Mutating a 69-residue minibinder against a glutaredoxin domain protein

The target was a glutaredoxin domain-containing protein from Salpingoecidae.

Target sequence, possibly a single domain of the protein: MGQYLSAGSSDNTTNNMSANAIVQSAITNNDLMVFSKSYCPFCTQAKRELSQAGLEYNVIELDQGAVSYDGQEAEGSDVQGIIKSQYKHRTVPAVFVKGKLLGGCDDTVAAIRNGKLKEMLA

Starting binder sequence: PWYERHRFSERELRREYRMLQARLQLQFERLLRSGRASNGELRRFFEFYDRQMDEFQDFMREQLRRLRQ

Modelled complex:
Amino acid sequence: MGQYLSAGSSDNTTNNMSANAIVQSAITNNDLMVFSKSYCPFCTQAKRELSQAGLEYNVIELDQGAVSYDGQEAEGSDVQGIIKSQYKHRTVPAVFVKGKLLGGCDDTVAAIRNGKLKEMLA
Amino acid sequence: PWYERHRFSERELRREYRMLQARLQLQFERLLRSGRASNGELRRFFEFYDRQMDEFQDFMREQLRRLRQ
Repeated sequence: MGQYLSAGSSDNTTNNMSANAIVQSAITNNDLMVFSKSYCPFCTQAKRELSQAGLEYNVIELDQGAVSYDGQEAEGSDVQGIIKSQYKHRTVPAVFVKGKLLGGCDDTVAAIRNGKLKEMLA
Repeated sequence: PWYERHRFSERELRREYRMLQARLQLQFERLLRSGRASNGELRRFFEFYDRQMDEFQDFMREQLRRLRQ
């Protein structure tokens, strides 16, 4: 019996289900996925570093109201809520590699610079 | 007080959210433009900013739940 069902599903709303679907689809469909806020300098830095490393990534901006992804719609706040509850990552950026949480800006920059990120993507 | 009797519309809630964000963003931009903030100071302020936005989001979720009932 799984004890870890409760956080996301305890809201029991259509928005929570849609937000979960967005997170799961986004991290599954994109080898490198960034959840971001447009005004966050750490998000800007992470995106810049990824671009300069020649890596392709996708972005969902959580501060622009409703998010539409893969036929689902939810508020950005609900999408971030799923990341906080399911992955225990409370800040932005939240960077996922091949469906697994890499971390935030510092984790991303470190992984770029030591070659780990390109290895994870290979 | 009037806000206790007022049923906030979704549009009003979104407006208040953006106004709060604009105020916090201005404070953050001042800190960033000072050129004197360490990475730790920027991170601490952003975590405070994000927490304020999270608290308002919780308020919004409760208000929207009431509207949908």

All structures and effects on binding described here were computed, and none was measured.

The first mutation, F46S, was predicted to destabilize the complex with the target. In the starting design, F46 on the binder's second helix lay against target residues Y39 and C40. With serine there, no reliable binding pose emerged. A small polar side chain presumably could not cover the surface that the phenyl ring had buried.

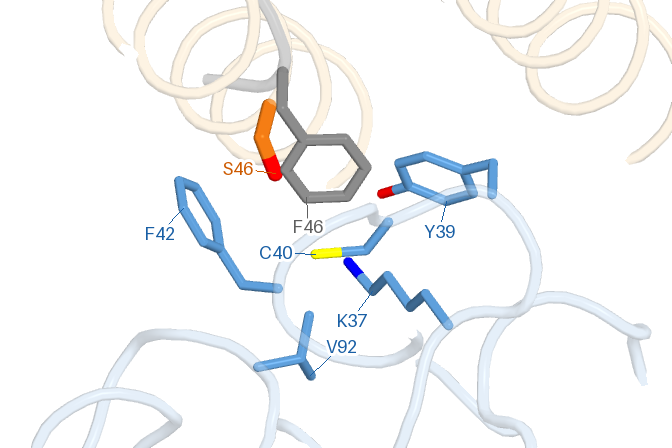
F46S near target K37, Y39, C40, F42 and V92, with the old side chain in gray, the new one in orange and target residues in blue. Throughout, dashed lines are the polar contacts of just the one model drawn; the description keeps to bonds found in a majority of the models.

Relative to the starting design, the F28V mutant was expected to bind about equally well. F28, on the first helix, rested on target P41, and valine kept that contact. The binder shifted, bringing its L24 against target Y39 and its D50 closer against target K37, while its Y49 left Y39. A smaller hydrophobic residue apparently sufficed, but without a gain the mutation was not kept.

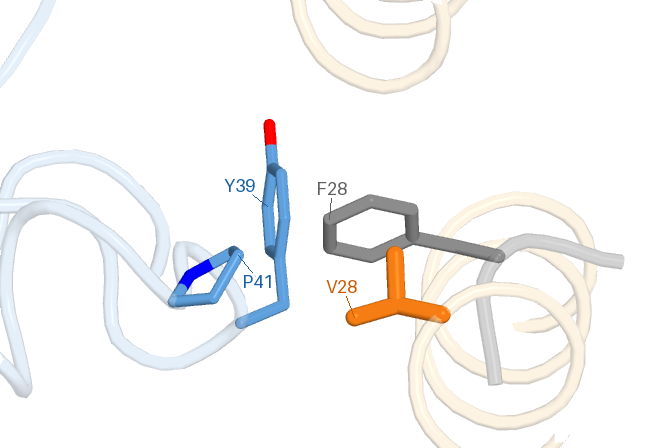
F28V with target Y39 and P41.

The D50G mutant probably bound the target less well. D50, a turn along the second helix from F46, had formed a salt bridge with target K37, and the mutant could not be placed on the target with confidence. Glycine removed the negative charge, a likely cause, and may also have loosened the helix.

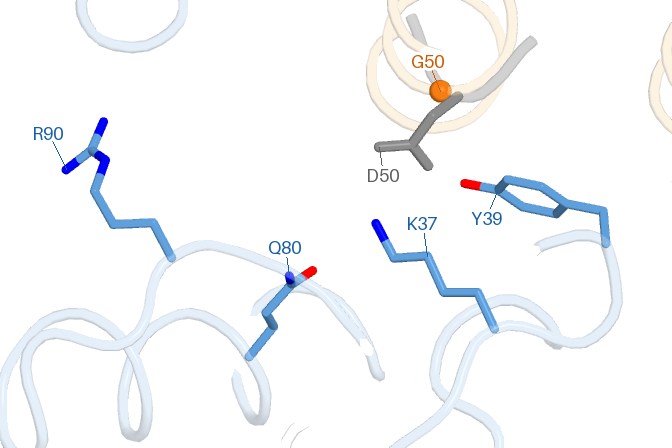
D50G with target K37, Y39, Q80 and R90.

By prediction, F46L left the binder holding the target less tightly. The packing against target Y39 and C40 gave way to an uncertain pose. Since leucine is hydrophobic, this suggested that the site also needed the size or flat shape of an aromatic ring.

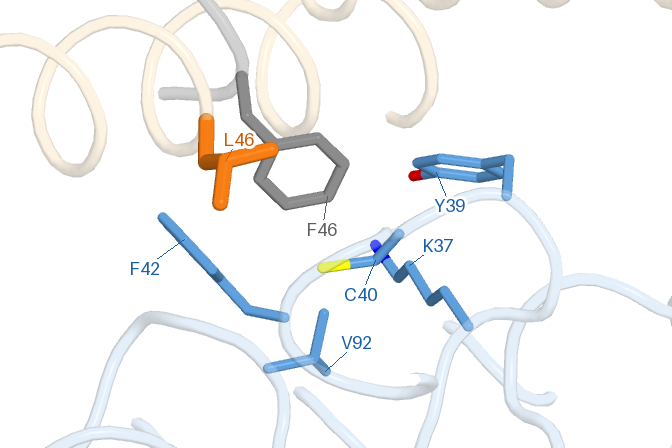
F46L with target K37, Y39, C40, F42 and V92.

The D50S mutant was modelled as a weaker binder than the starting design. Serine can form hydrogen bonds, but it is short and uncharged and cannot replace a salt bridge to target K37. As with glycine, no dependable pose was found.

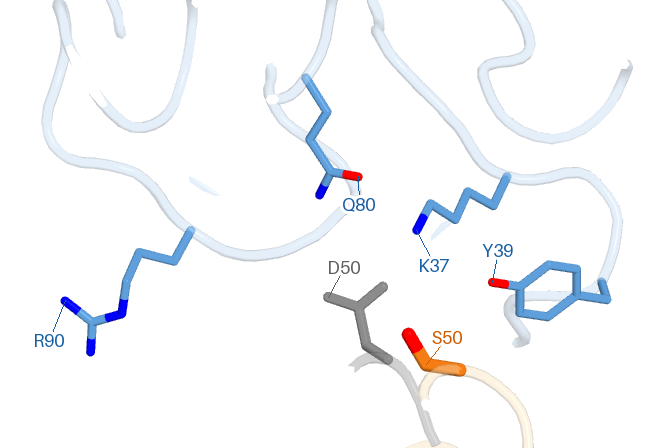
D50S with target K37, Y39, Q80 and R90.

When Y49R was made, the predicted affinity slipped. Y49, on the second helix, had leaned on target Y39, whereas the arginine mutant had no well-defined placement. F28V had lost the same contact at no net cost, so the trouble may have come from introducing a long, positively charged side chain here.

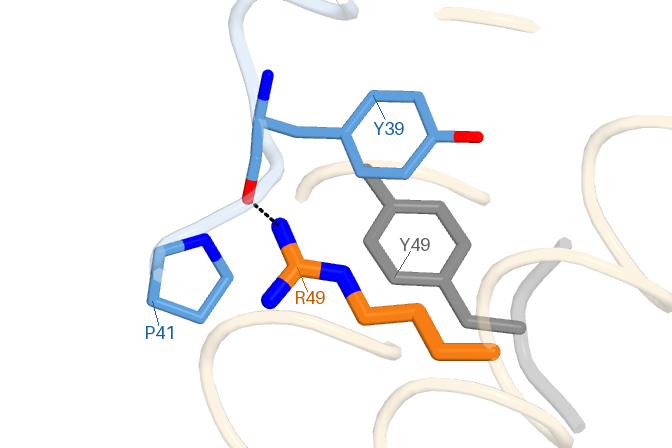
Y49R with target Y39 and P41.

The computed effect of F46E was to destabilize the complex. Glutamate put a charge where the binder's ring had met target Y39 and C40, and the pose became unreliable. Burying a carboxylate is costly, which may have compounded the loss of the ring.

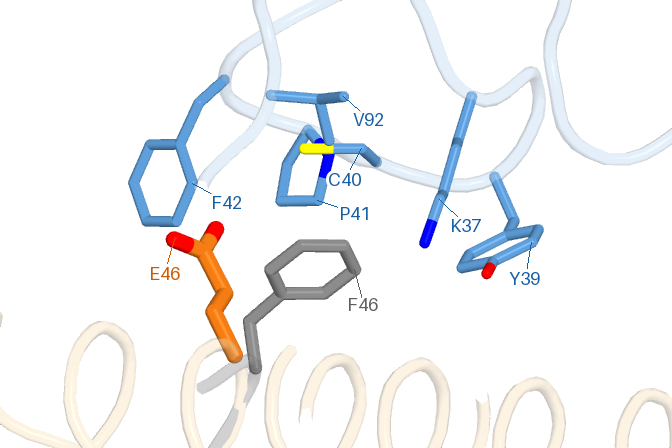
F46E, laid onto the earlier design's pose, with target K37, Y39, C40, P41, F42 and V92.

Compared with the starting design, N39D probably bound about the same. The binder's N39, on the second helix and not to be confused with the target's Y39, made no persistent contact with the target, and neither did aspartate. The pose moved, but the new charge found no partner, and the mutation was set aside.

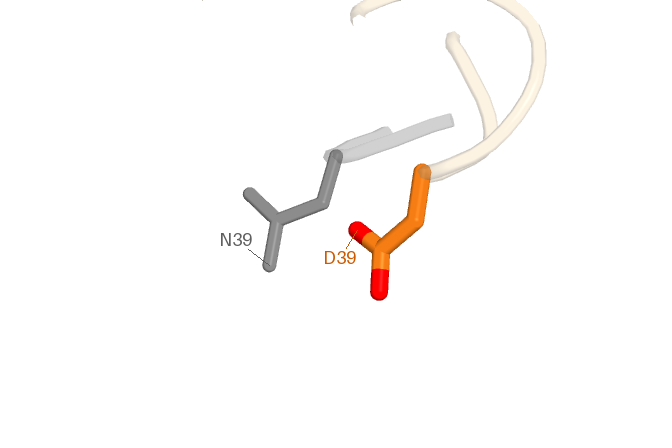
N39D, with no target residue close enough to be drawn.

The F46N mutant was predicted to bind the target more poorly. Asparagine, like serine, leucine and glutamate, gave no trustworthy pose in place of the packing on target Y39 and C40. These replacements differed in polarity and charge, so the missing aromatic ring was the simplest shared explanation.

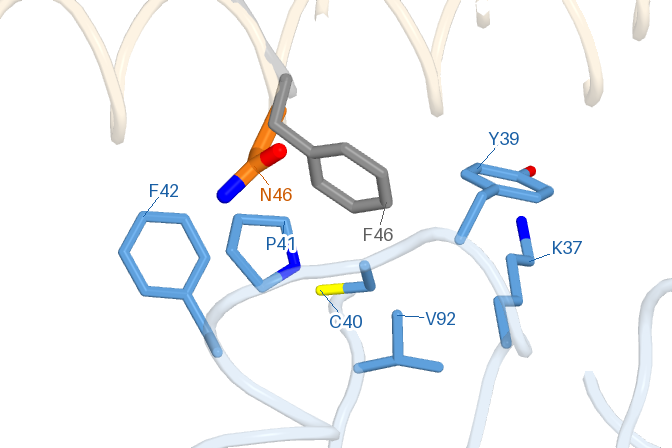
F46N, laid onto the earlier design's pose, with target K37, Y39, C40, P41, F42 and V92.

Q21R probably loosened the binder's hold on the target. Q21 reached from the first helix to pack against target Y39, and with arginine the binding arrangement was uncertain. As at position 49, a long, charged side chain may have fitted poorly beside this tyrosine.

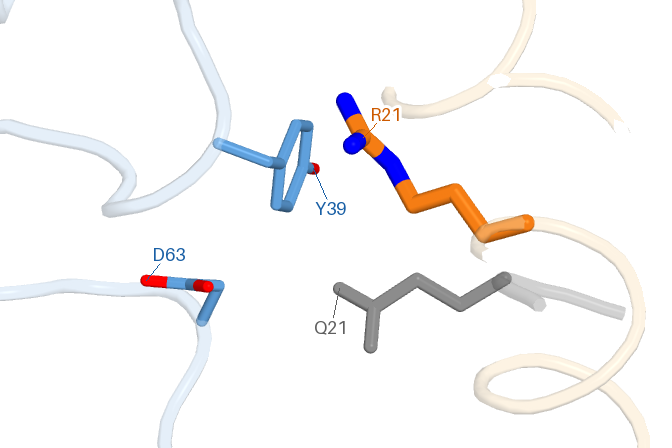
Q21R, laid onto the earlier design's pose, with target Y39 and D63.

The D50A mutant was computed to be a weaker binder than the starting design, and it too lacked a reliable pose. Alanine favors helices, so a loosened helix could hardly account for all the results at this position. Glycine, serine and alanine all lacked the carboxylate that paired with target K37, pointing to that group as the important feature.

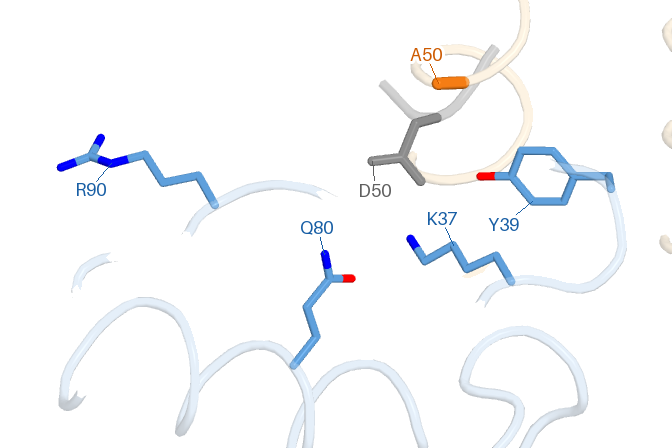
D50A with target K37, Y39, Q80 and R90.

With N39H, the predicted affinity climbed. Where the binder's asparagine had made no lasting contact, histidine grazed target F42, and the pose shifted. Its ring may have offered F42 a surface that asparagine and aspartate could not, although so light a contact did not fully explain the gain. This mutant became the best design so far, and N39H was carried forward.

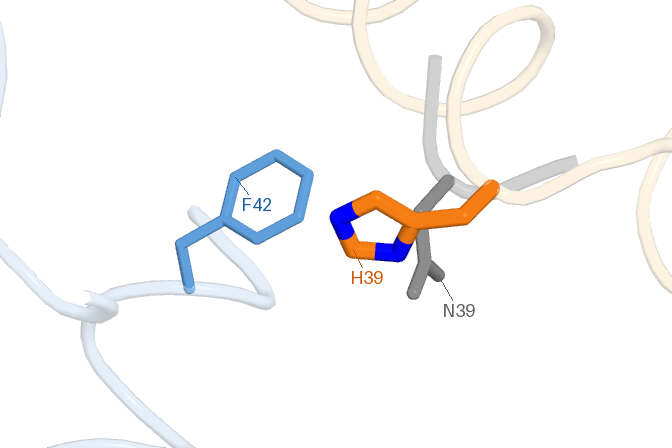
N39H with target F42.

Added to that design, D54F was predicted to destabilize the complex. D54, on the second helix, had paired with target K84 at the start but formed a salt bridge with target K37 in the N39H mutant. With phenylalanine, no convincing pose remained. A bulky nonpolar ring was probably a poor match for a patch bearing these lysines.

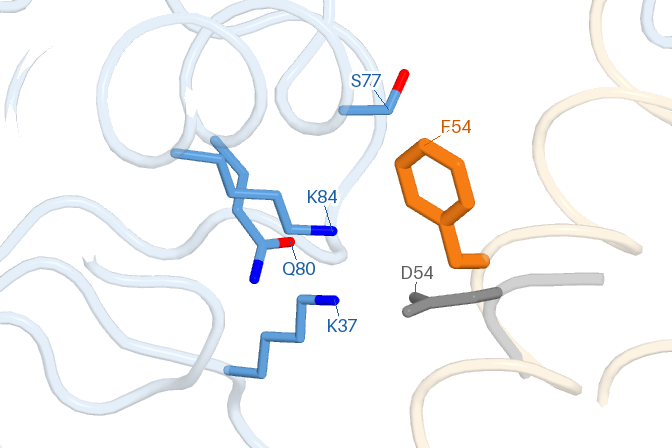
D54F with target K37, S77, Q80 and K84.

Relative to the best design so far, R43H was expected to bind better. R43, on the second helix, had packed against target F42 and formed a salt bridge with target D106. Histidine kept the packing and gave up the salt bridge, while the binder's H39 gained a hydrogen bond to D106. The shorter side chain may have made room for H39 to reach the aspartate. The mutation was kept, making N39H/R43H the best design so far.

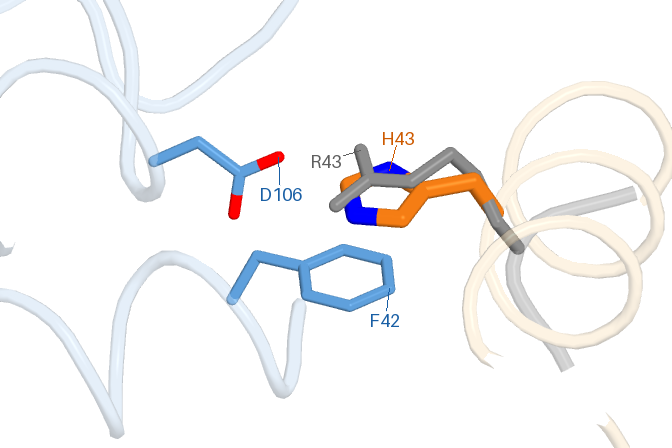
R43H with target F42 and D106.

The M53V mutant was predicted to bind the target far better. M53, on the second helix, had packed against target Y39, which valine only brushed, and the binder's Y49 also lost contact with that tyrosine. Elsewhere, however, binder Q25 came to rest on target Y39, binder F28 reached target F42, and binder H43 formed a hydrogen bond to target D106. Trimming the methionine plausibly let both helices settle more closely onto the target. M53V joined the two histidines in the best design so far.

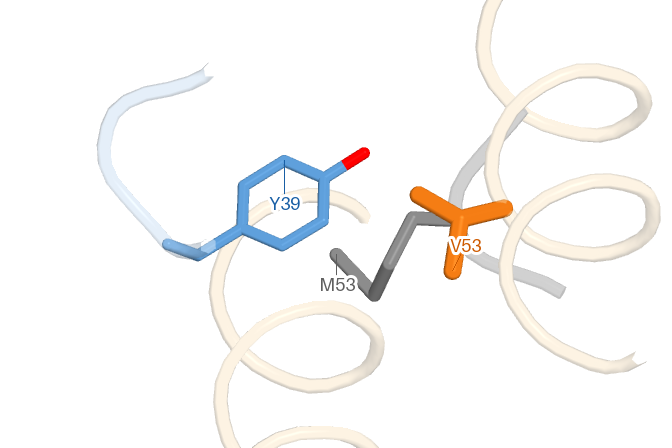
M53V with target Y39.

M19L probably left the binder holding the target about as tightly. Neither methionine nor leucine at this position on the first helix made sustained contact with the target, consistent with the lack of effect. The mutation was not retained.

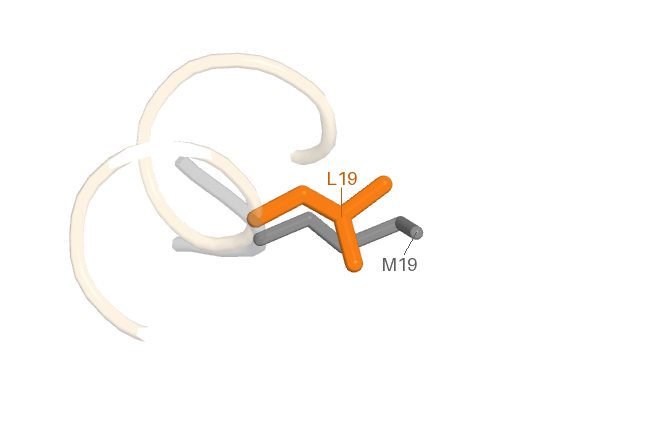
M19L, with no target residue close enough to be drawn.

The Q25L mutant was about level with the best design so far in predicted binding. Q25, on the first helix, had packed against target Y39 and formed a hydrogen bond to its backbone. Leucine cannot make that bond with its side chain, and it lay against target P41 instead. The new nonpolar contact seemingly offset the loss, and glutamine was retained.

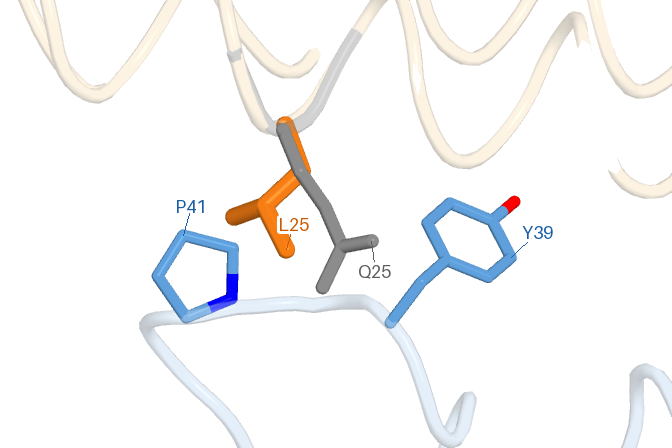
Q25L with target Y39 and P41.

The best design overall was N39H/R43H/M53V, which had a confidently modelled interface and was predicted to bind far better than the starting design.

Final binder sequence: PWYERHRFSERELRREYRMLQARLQLQFERLLRSGRASHGELHRFFEFYDRQVDEFQDFMREQLRRLRQ

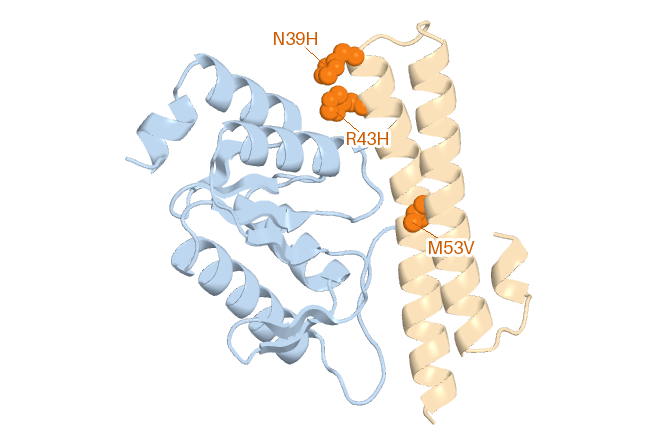
The whole final complex, with the target in pale blue, the binder in pale orange and the side chains that differ from the start as orange spheres.

For this target, the predictions favored an aromatic ring against Y39, C40, P41 and F42, supplied by binder F46, and acidic side chains facing target K37, supplied by binder D50 and D54. They also favored histidines at binder positions 39 and 43, both hydrogen-bonded to target D106, with H43 resting on target F42. Beside target Y39, they preferred glutamine at binder position 21 and the compact valine over methionine at 53. Position 25 accepted glutamine or leucine, and position 28, tested in the starting design, accepted phenylalanine or valine.

Other contacts in the final model went untested: binder Y17 and R18 met target D63, R18 also reached target Q64, binder E47 lay against target T91, and binder R61 engaged target E75, S77 and D78. The changes to avoid, according to the predictions, were replacing the ring at binder position 46, even with leucine, removing the acid at 50 or 54, and placing arginine at 21 or 49 next to the target's Y39.